# Reading a nanobody interface, one mutation at a time

The target is a BFN domain-containing protein from Nitrospirota.

Target sequence: MEEHAPQTTEPLIQLEVNRVVEDSTTDTRIVVLTRADGASDLFMVWVGASEGEAIRRALDTSTTPRPMSHDLIKSFGEHLGVKMERAVLTDVKSSTYYATVFLENKGVVRTIDSRPSDAFALALRCRAPIYVTQDVWTRRSGQNLDAWLSKLETKNIGAQEV

Starting nanobody, numbered sequentially along the chain: QVQLVESGGGLVQAGGSLRLSCTASGRTSDIFFAAWFRQAPGKEREFLATVFWFLDSTYYMDSVKGRFTISRDKGKNTVYLQMDSLKPEDTAVYYCTAALGPSLAGAYWGQGTQVTVSS

This is the structural model for those sequences.
Amino acid sequence: MEEHAPQTTEPLIQLEVNRVVEDSTTDTRIVVLTRADGASDLFMVWVGASEGEAIRRALDTSTTPRPMSHDLIKSFGEHLGVKMERAVLTDVKSSTYYATVFLENKGVVRTIDSRPSDAFALALRCRAPIYVTQDVWTRRSGQNLDAWLSKLETKNIGAQEV
Amino acid sequence: QVQLVESGGGLVQAGGSLRLSCTASGRTSDIFFAAWFRQAPGKEREFLATVFWFLDSTYYMDSVKGRFTISRDKGKNTVYLQMDSLKPEDTAVYYCTAALGPSLAGAYWGQGTQVTVSS
Repeated sequence: MEEHAPQTTEPLIQLEVNRVVEDSTTDTRIVVLTRADGASDLFMVWVGASEGEAIRRALDTSTTPRPMSHDLIKSFGEHLGVKMERAVLTDVKSSTYYATVFLENKGVVRTIDSRPSDAFALALRCRAPIYVTQDVWTRRSGQNLDAWLSKLETKNIGAQEV
Repeated sequence: QVQLVESGGGLVQAGGSLRLSCTASGRTSDIFFAAWFRQAPGKEREFLATVFWFLDSTYYMDSVKGRFTISRDKGKNTVYLQMDSLKPEDTAVYYCTAALGPSLAGAYWGQGTQVTVSS
């Protein structure tokens, strides 16, 4: 486990996972996040189907007959006295989001690089807060919505059966 | 299944206002977004504004921004389009749509309501 030396001074925006939505045109899921401060802006992250289901189960507090991978990871941390302190979306490059999971053990905070999907799945199970940096928020909250809106602006609009 | 019924259309003078309503029934808890479209004679259907069902986040096309306001009443499962400063070029059939996902694939549509703006 490696500590990331520089702490960002960039403001963080706290997010909450609102829901996981199926994208009927692809085998993907959309994780919809909202601002914890009550602002009505949306943040959307596309993830794979299995990743989205792991998040949805945590969000709905659904149980499975056997522990899934994220349940096991949570249990492993608990048995070792490790607390998940927070998850932060720290960067986005070529549509790939980067997340950092902050872990605390005996007063020492350490970080792990993570996919957003795993960070969300663990944060929900551990009841840890989720954040995004102001930079990522600014670059992607508008871009995700612009891309989605352009699909709605198509000249040839018709209902498609799935 | 979701069913949508638009109302509130009619004839109005340029510069006037109208409020359109779209009431949803059926499995409305699964709606992801609702939107208003319009179609003028001889033109393609045009997107105007959208609201996310689970959060009152809204988006507008530039052509109507500042003049039109989309909103909804969660208790009545109703989406509104408040149209102010109407112009003759706003004359069209206005359609409400609701989708259960992030695209119009399989979206539900109302029958439309006529808005006519006279000079």

Every structure and every change in binding described here is computed, and none is measured.

## Glutamate in place of Thr50

Will glutamate in place of Thr50 let the binder engage the target more strongly? No, it is predicted to bind less strongly. In the parent sequence, meaning the best design so far, this CDR2 threonine rests against the target's Trp148. The mutant cannot be placed reliably, perhaps because a charge is costly to bury beside an aromatic ring. Threonine stays.

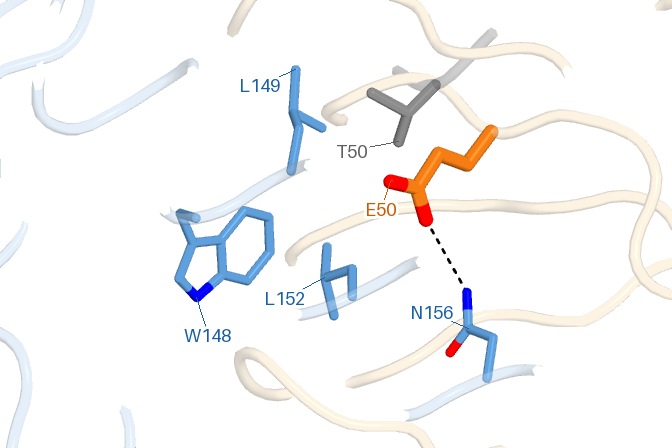
Glutamate (orange) in place of the binder's Thr50 (gray), with target residues Trp148, Leu149, Leu152 and Asn156 in blue. Throughout, dashed lines are the polar contacts of just the one model drawn; the text follows the consensus of the predictions, so the two can differ.

## Serine in place of Ala99

Imagine a binder that differs from the parent sequence only by serine in place of Ala99. How would its affinity compare? Its predicted affinity is higher, and Ser99 is carried forward. Neither residue makes lasting contact with the target from this CDR3 position, and elsewhere the binder's Leu55 loses touch with the target's Thr34. The contacts do not explain the gain.

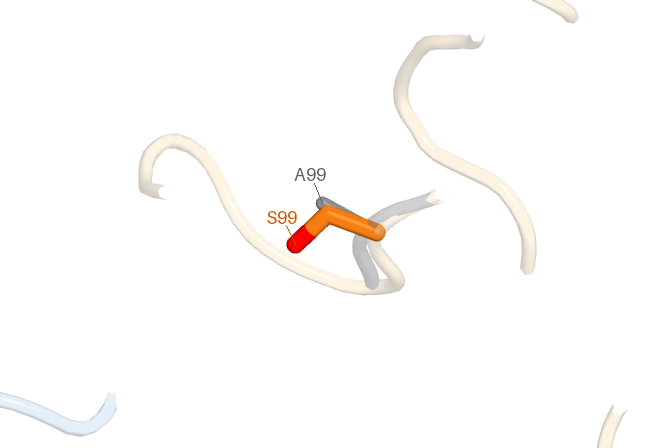
Serine in place of the binder's Ala99, with no target residue near enough to draw.

## Arginine in place of Ser57

True or false: the mutant with arginine in place of Ser57 binds less tightly than the parent sequence? True, according to the prediction. Ser57, in CDR2, hydrogen-bonds to the backbone of the target's Ser40 and touches its Leu42. With arginine, no dependable binding arrangement emerges. In this parent sequence, the long side chain may give up that short-range bond without securing a replacement, and the mutation is dropped.

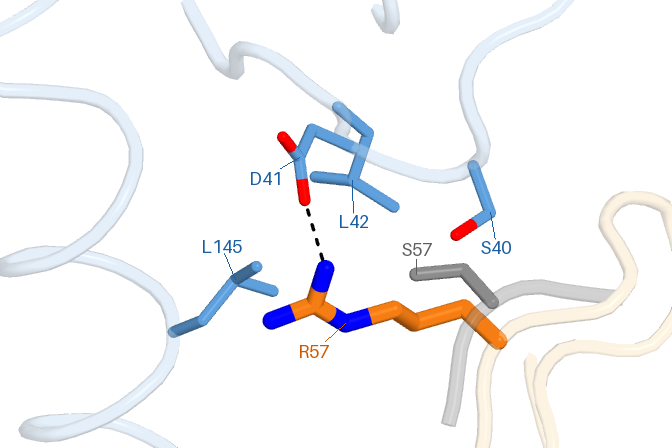
Arginine in place of the binder's Ser57, with target residues Ser40, Asp41, Leu42 and Leu145.

## Leucine in place of Phe32

Does leucine in place of Phe32 damage binding? It does; predicted binding suffers badly. This CDR1 ring lies against the target's Val21 and Trp148, linking a strand to a helix, and without it the binder's position becomes uncertain. Leucine is also hydrophobic, so the site probably needs the reach or flat shape of phenylalanine, which is retained.

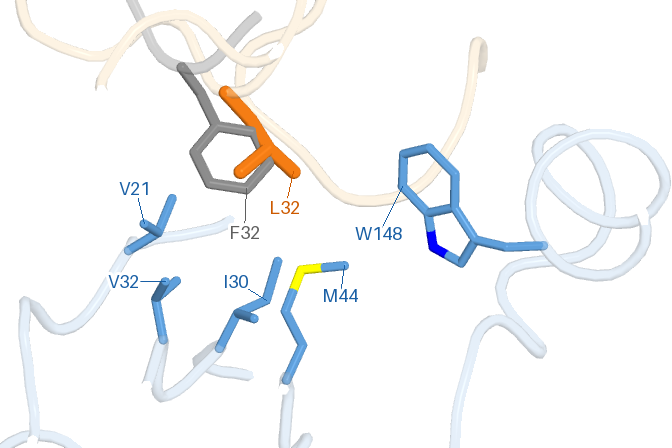
Leucine in place of the binder's Phe32, with target residues Val21, Ile30, Val32, Met44 and Trp148.

## Aspartate in place of Pro102

Might the mutant with aspartate in place of Pro102 bind more poorly? Yes, poorer binding is expected. Pro102, in CDR3, touches the target's Val21, Asp23 and Ile30, while its backbone hydrogen-bonds to the target's Trp148. The mutant yields no trustworthy complex and is set aside. A plausible reason is that a carboxylate suits neither the nonpolar neighbors nor the like charge of Asp23.

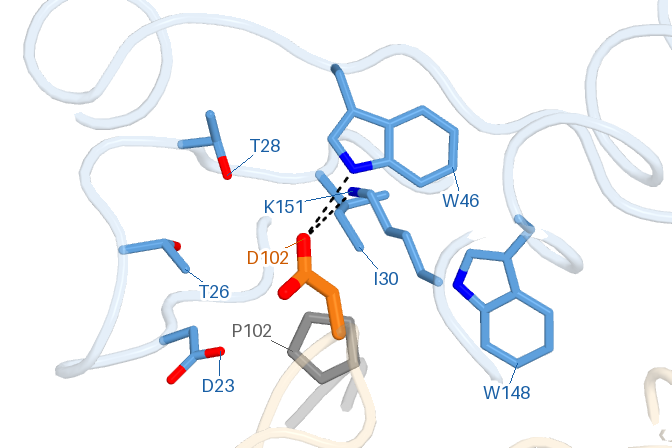
Aspartate in place of the binder's Pro102, with target residues including Asp23, Ile30, Trp148 and Lys151.

## Tyrosine in place of Phe52

Will tyrosine in place of Phe52 strengthen the binder's hold? No, the predicted hold is far weaker. Phe52, in CDR2, sits in a hydrophobic patch formed by the target's Leu42, Met44, Leu145 and Trp148. Tyrosine adds only a hydroxyl, yet the binder no longer settles convincingly. That hydroxyl would probably have to shed water in a tight space with no good partner. Phe52 stays.

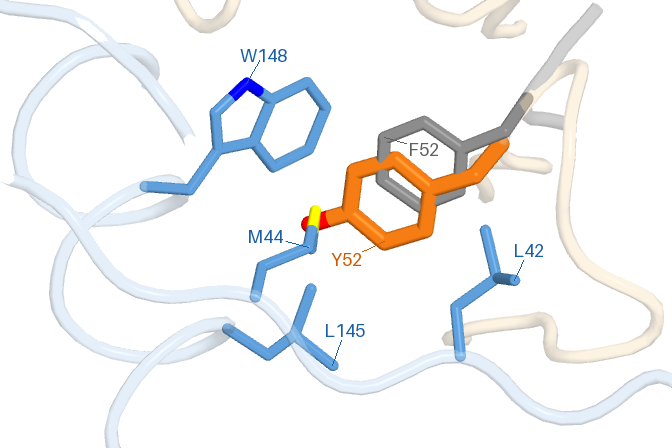
Tyrosine in place of the binder's Phe52, with target residues Leu42, Met44, Leu145 and Trp148.

## Tyrosine in place of Ser57

Suppose the only mutation is tyrosine in place of Ser57. Where does affinity go? It is computed to fall far below that of the parent sequence, which stands. Both side chains carry a hydroxyl, but tyrosine holds it much farther out, probably too far to reproduce serine's bond to the backbone of the target's Ser40. The mutant's structure is too uncertain to confirm this.

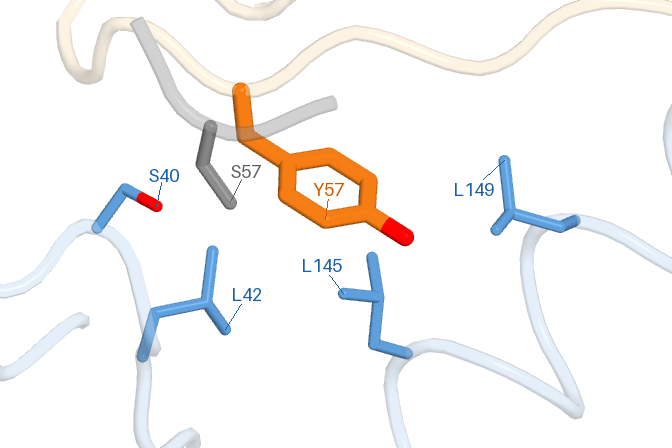
Tyrosine in place of the binder's Ser57, with target residues Ser40, Leu42, Leu145 and Leu149.

## Tyrosine in place of Phe32

True or false: tyrosine in place of Phe32 loosens binding? True, and the predicted loss is large. Phenylalanine fits against the target's Val21 and Trp148, whereas the mutant has no well-defined placement. Since leucine also fares badly, neither hydrophobicity nor an aromatic ring alone seems sufficient. Phe32, a ring with no polar tip, remains.

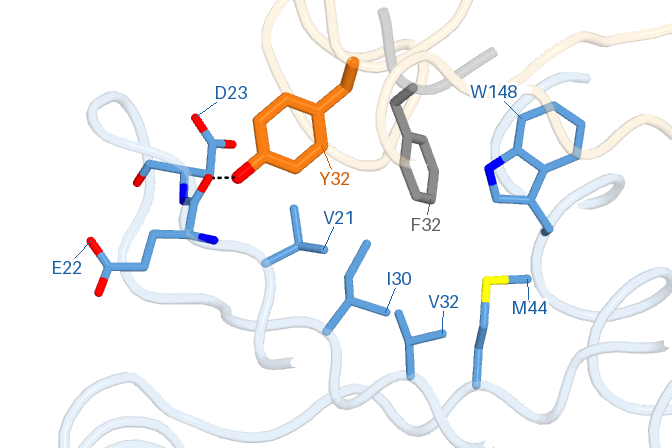
Tyrosine in place of the binder's Phe32, with target residues including Val21, Val32, Met44 and Trp148.

## Glycine in place of Pro102

Is binding harmed by glycine in place of Pro102? It is not; predicted binding improves greatly, and Gly102 joins Ser99 in the parent sequence. Proline's contacts with the target's Val21, Asp23 and Ile30 disappear, but the backbone hydrogen bond to Trp148 survives, and a new one joins the binder's main chain to that of the target's Glu22.

Proline has no amide hydrogen to donate, and its ring restricts the backbone. Glycine supplies that hydrogen and bends freely, which may let CDR3 settle against the target's strand without the charge that aspartate brings. Other loops gain too: the backbone of the binder's Ile31 bonds to the target's Arg19, and the binder's Phe32 and Phe54 reach the target's Arg19 and Thr34, respectively.

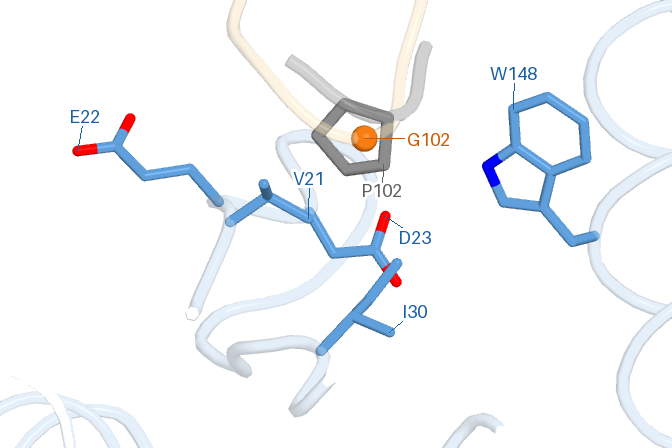
Glycine in place of the binder's Pro102, with target residues Val21, Glu22, Asp23, Ile30 and Trp148.

## Isoleucine in place of Leu55

Should we expect poorer binding with isoleucine in place of Leu55? No, predicted binding is similar. In CDR2, leucine touches the target's Thr34, Ser40 and Leu42. Isoleucine keeps Ser40 and Leu42, but both it and the binder's Phe54 lose Thr34, suggesting that those contacts matter little by themselves. With nothing gained, Leu55 stays.

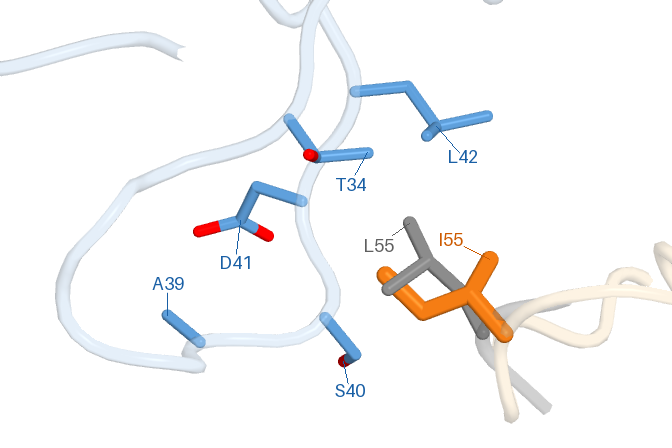
Isoleucine in place of the binder's Leu55, with target residues Thr34, Ala39, Ser40, Asp41 and Leu42.

## Glutamate in place of Thr50, alongside Ser99 and Gly102

Will glutamate in place of Thr50 let the present parent sequence bind more strongly? No, it is predicted to bind far less strongly. Threonine here touches the target's Leu152. Glutamate forms a salt bridge with the target's Arg140, but in a complex where the binder sits differently. The charge appears incompatible with the original hydrophobic site, so the new bridge is no sign of progress. Thr50 is kept.

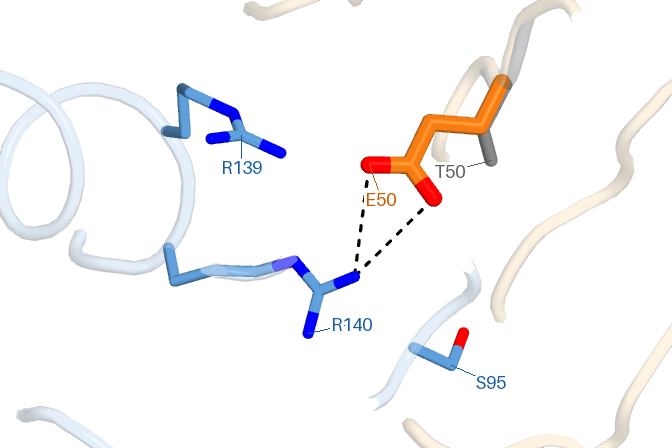
Glutamate in place of the binder's Thr50, with the earlier binder overlaid on the new pose and target residues Ser95, Arg139 and Arg140.

## Leucine in place of Phe52

Picture the parent sequence with leucine in place of Phe52. How does its affinity compare? The modelled affinity is much lower. Leucine still reaches the target's Leu42 and Trp148 but misses Met44 and Leu145, and the binder's Phe54 loses the target's Thr34. Taken with the tyrosine result, this suggests a patch that needs filling completely with nonpolar atoms. Phenylalanine keeps its place.

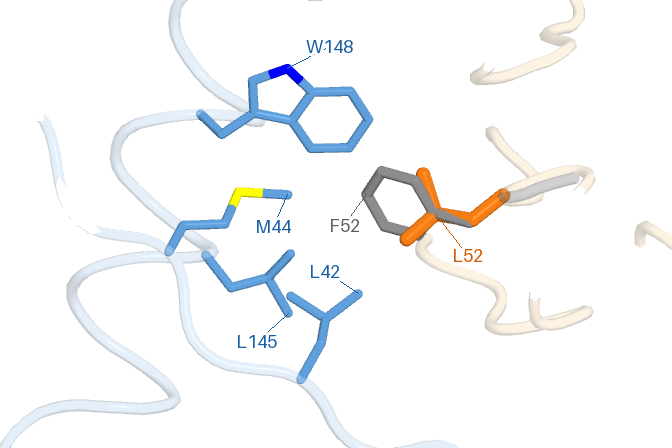
Leucine in place of the binder's Phe52, with target residues Leu42, Met44, Leu145 and Trp148.

## Valine in place of Thr50

True or false: the mutant with valine in place of Thr50 binds less tightly? False; computed binding is roughly equal. Valine keeps contact with the target's Leu152 and adds Trp148, while the binder's Ile31 loses its backbone bond to the target's Arg19. Valine resembles threonine in shape, so the position seems to accept a compact, uncharged residue with or without a hydroxyl. The parent sequence is unchanged.

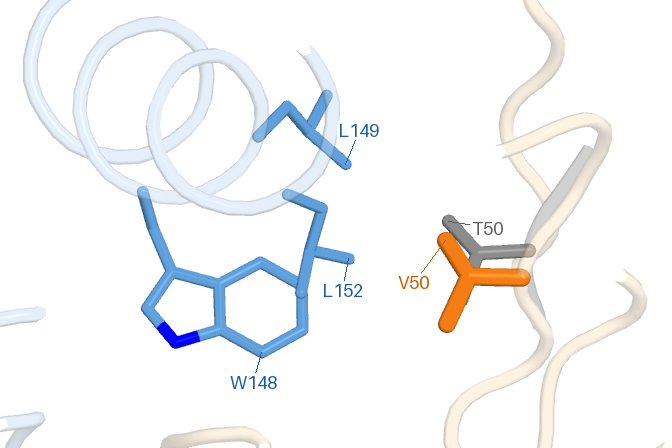
Valine in place of the binder's Thr50, with target residues Trp148, Leu149 and Leu152.

## Arginine in place of Ser57, alongside Ser99 and Gly102

Does arginine in place of Ser57 damage binding in this parent sequence? It does not; predicted binding improves, and Arg57 is carried forward. The hydrogen bond to the backbone of the target's Ser40 gives way to a salt bridge with neighboring Asp41, although the binder's Tyr59 loses contact with the target's Leu145.

The same mutation is unfavorable in the earlier parent sequence, which differs only in having proline at position 102. Perhaps Gly102 seats the binder so that arginine can use the acidic loop. A mutation's value can depend on the sequence that receives it.

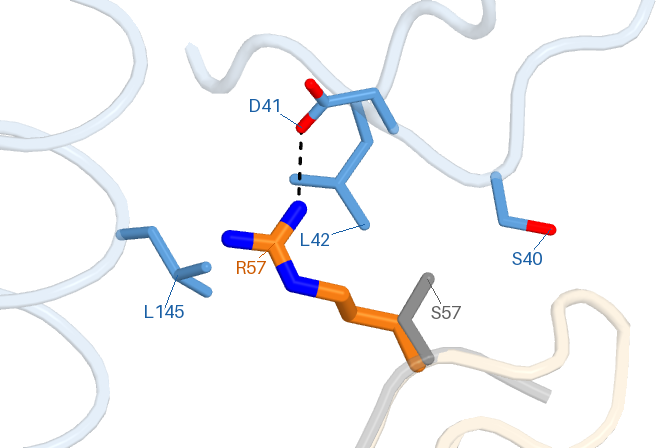
Arginine in place of the binder's Ser57, with target residues Ser40, Asp41, Leu42 and Leu145.

## Glycine in place of Arg57

Might glycine in place of Arg57 make for poorer binding? Yes, much poorer binding is expected, so Arg57 stays. The salt bridge to the target's Asp41 vanishes, and glycine makes no consistent contact of its own. The binder's Tyr59 regains the target's Leu145, but the binder's Phe47, Phe54 and Leu55 lose the target's Glu153, Thr34 and Ser40, respectively. Besides removing the charge, glycine may leave CDR2 too flexible.

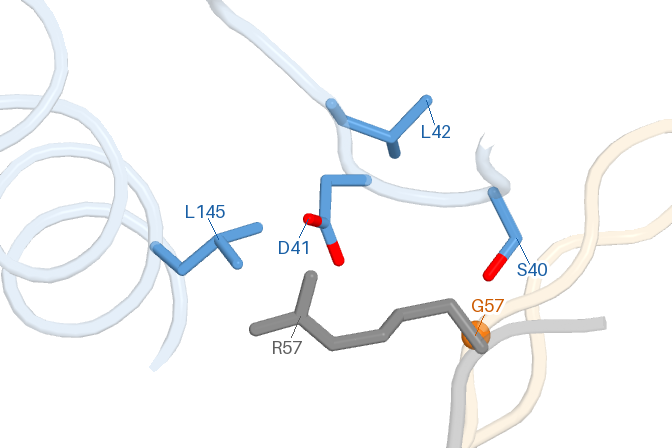
Glycine in place of the binder's Arg57, with target residues Ser40, Asp41, Leu42 and Leu145.

## Asparagine in place of Gly106

Will asparagine in place of Gly106 make the binder engage more strongly? No, about as strongly, by prediction. Neither residue holds on to the target from this part of CDR3, which is consistent with a neutral result. The mutation is not adopted.

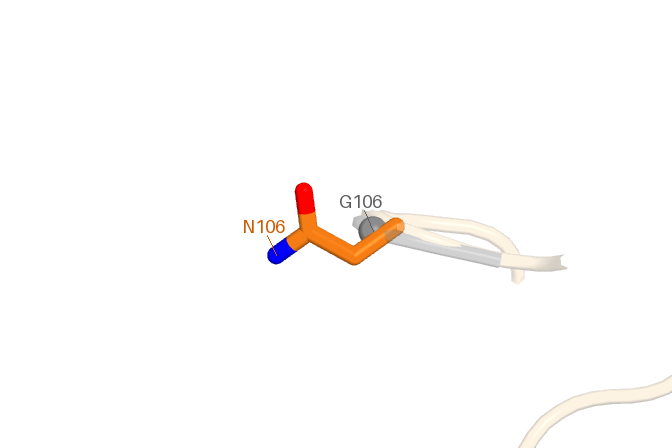
Asparagine in place of the binder's Gly106, with no target residue close enough to show.

## Isoleucine in place of Leu55, alongside Arg57

Imagine isoleucine in place of Leu55 now that Arg57 is nearby. How would affinity compare? Predicted affinity is roughly unchanged. Leucine touches the target's Ser40, Asp41 and Leu42; isoleucine gives up Ser40, while the binder's Phe54 gains contact with Leu42. The small shifts appear to balance, and leucine is retained.

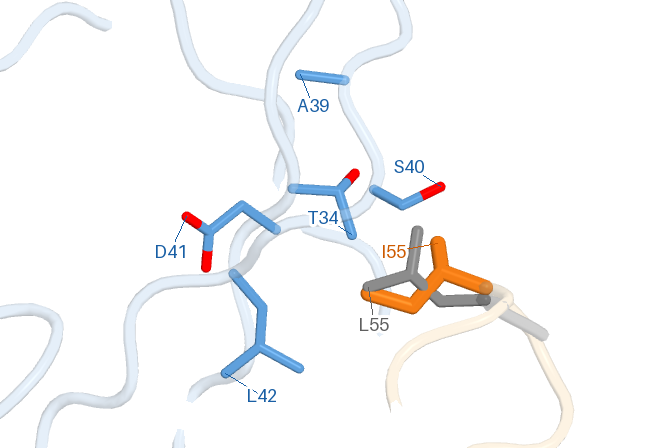
Isoleucine in place of the binder's Leu55, with target residues Thr34, Ala39, Ser40, Asp41 and Leu42.

## What this target wants from a binder

The best design carries serine in place of Ala99, glycine in place of Pro102 and arginine in place of Ser57, and is predicted to bind far better than the starting nanobody.

Final sequence: QVQLVESGGGLVQAGGSLRLSCTASGRTSDIFFAAWFRQAPGKEREFLATVFWFLDRTYYMDSVKGRFTISRDKGKNTVYLQMDSLKPEDTAVYYCTASLGGSLAGAYWGQGTQVTVSS

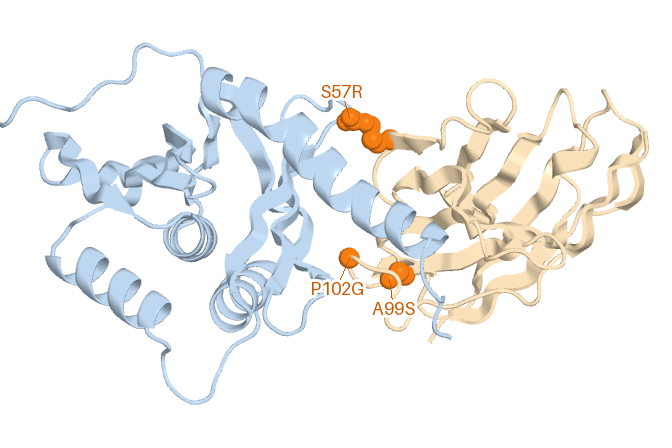
The final complex, with the target pale blue, the binder pale orange and the side chains that differ from the start as orange spheres.

The predictions favor an aromatic, nonpolar core. The binder's Phe32 meets the target's Arg19, Val21, Val32 and Trp148, and the binder's Phe52 covers the target's Leu42, Met44, Leu145 and Trp148. Around them, the binder's Phe33, Phe47, Tyr59, Met61 and Leu104 line the target's helix from Trp148 to Glu153, and its Phe54 lies on the strands, though no mutant tests these positions.

Beside that core, the predictions favor glycine at binder position 102, whose backbone bonds to the target's Glu22 and Trp148. With that glycine present, they favor arginine at 57, paired with the target's Asp41. Serine is preferred to alanine at 99 for no evident structural reason. Position 50 accepts threonine or valine, and position 55 leucine or isoleucine.

The binder substitutions to avoid, on these predictions, are leucine or tyrosine at 32 and 52, glutamate at 50, aspartate at 102, and tyrosine or glycine at 57.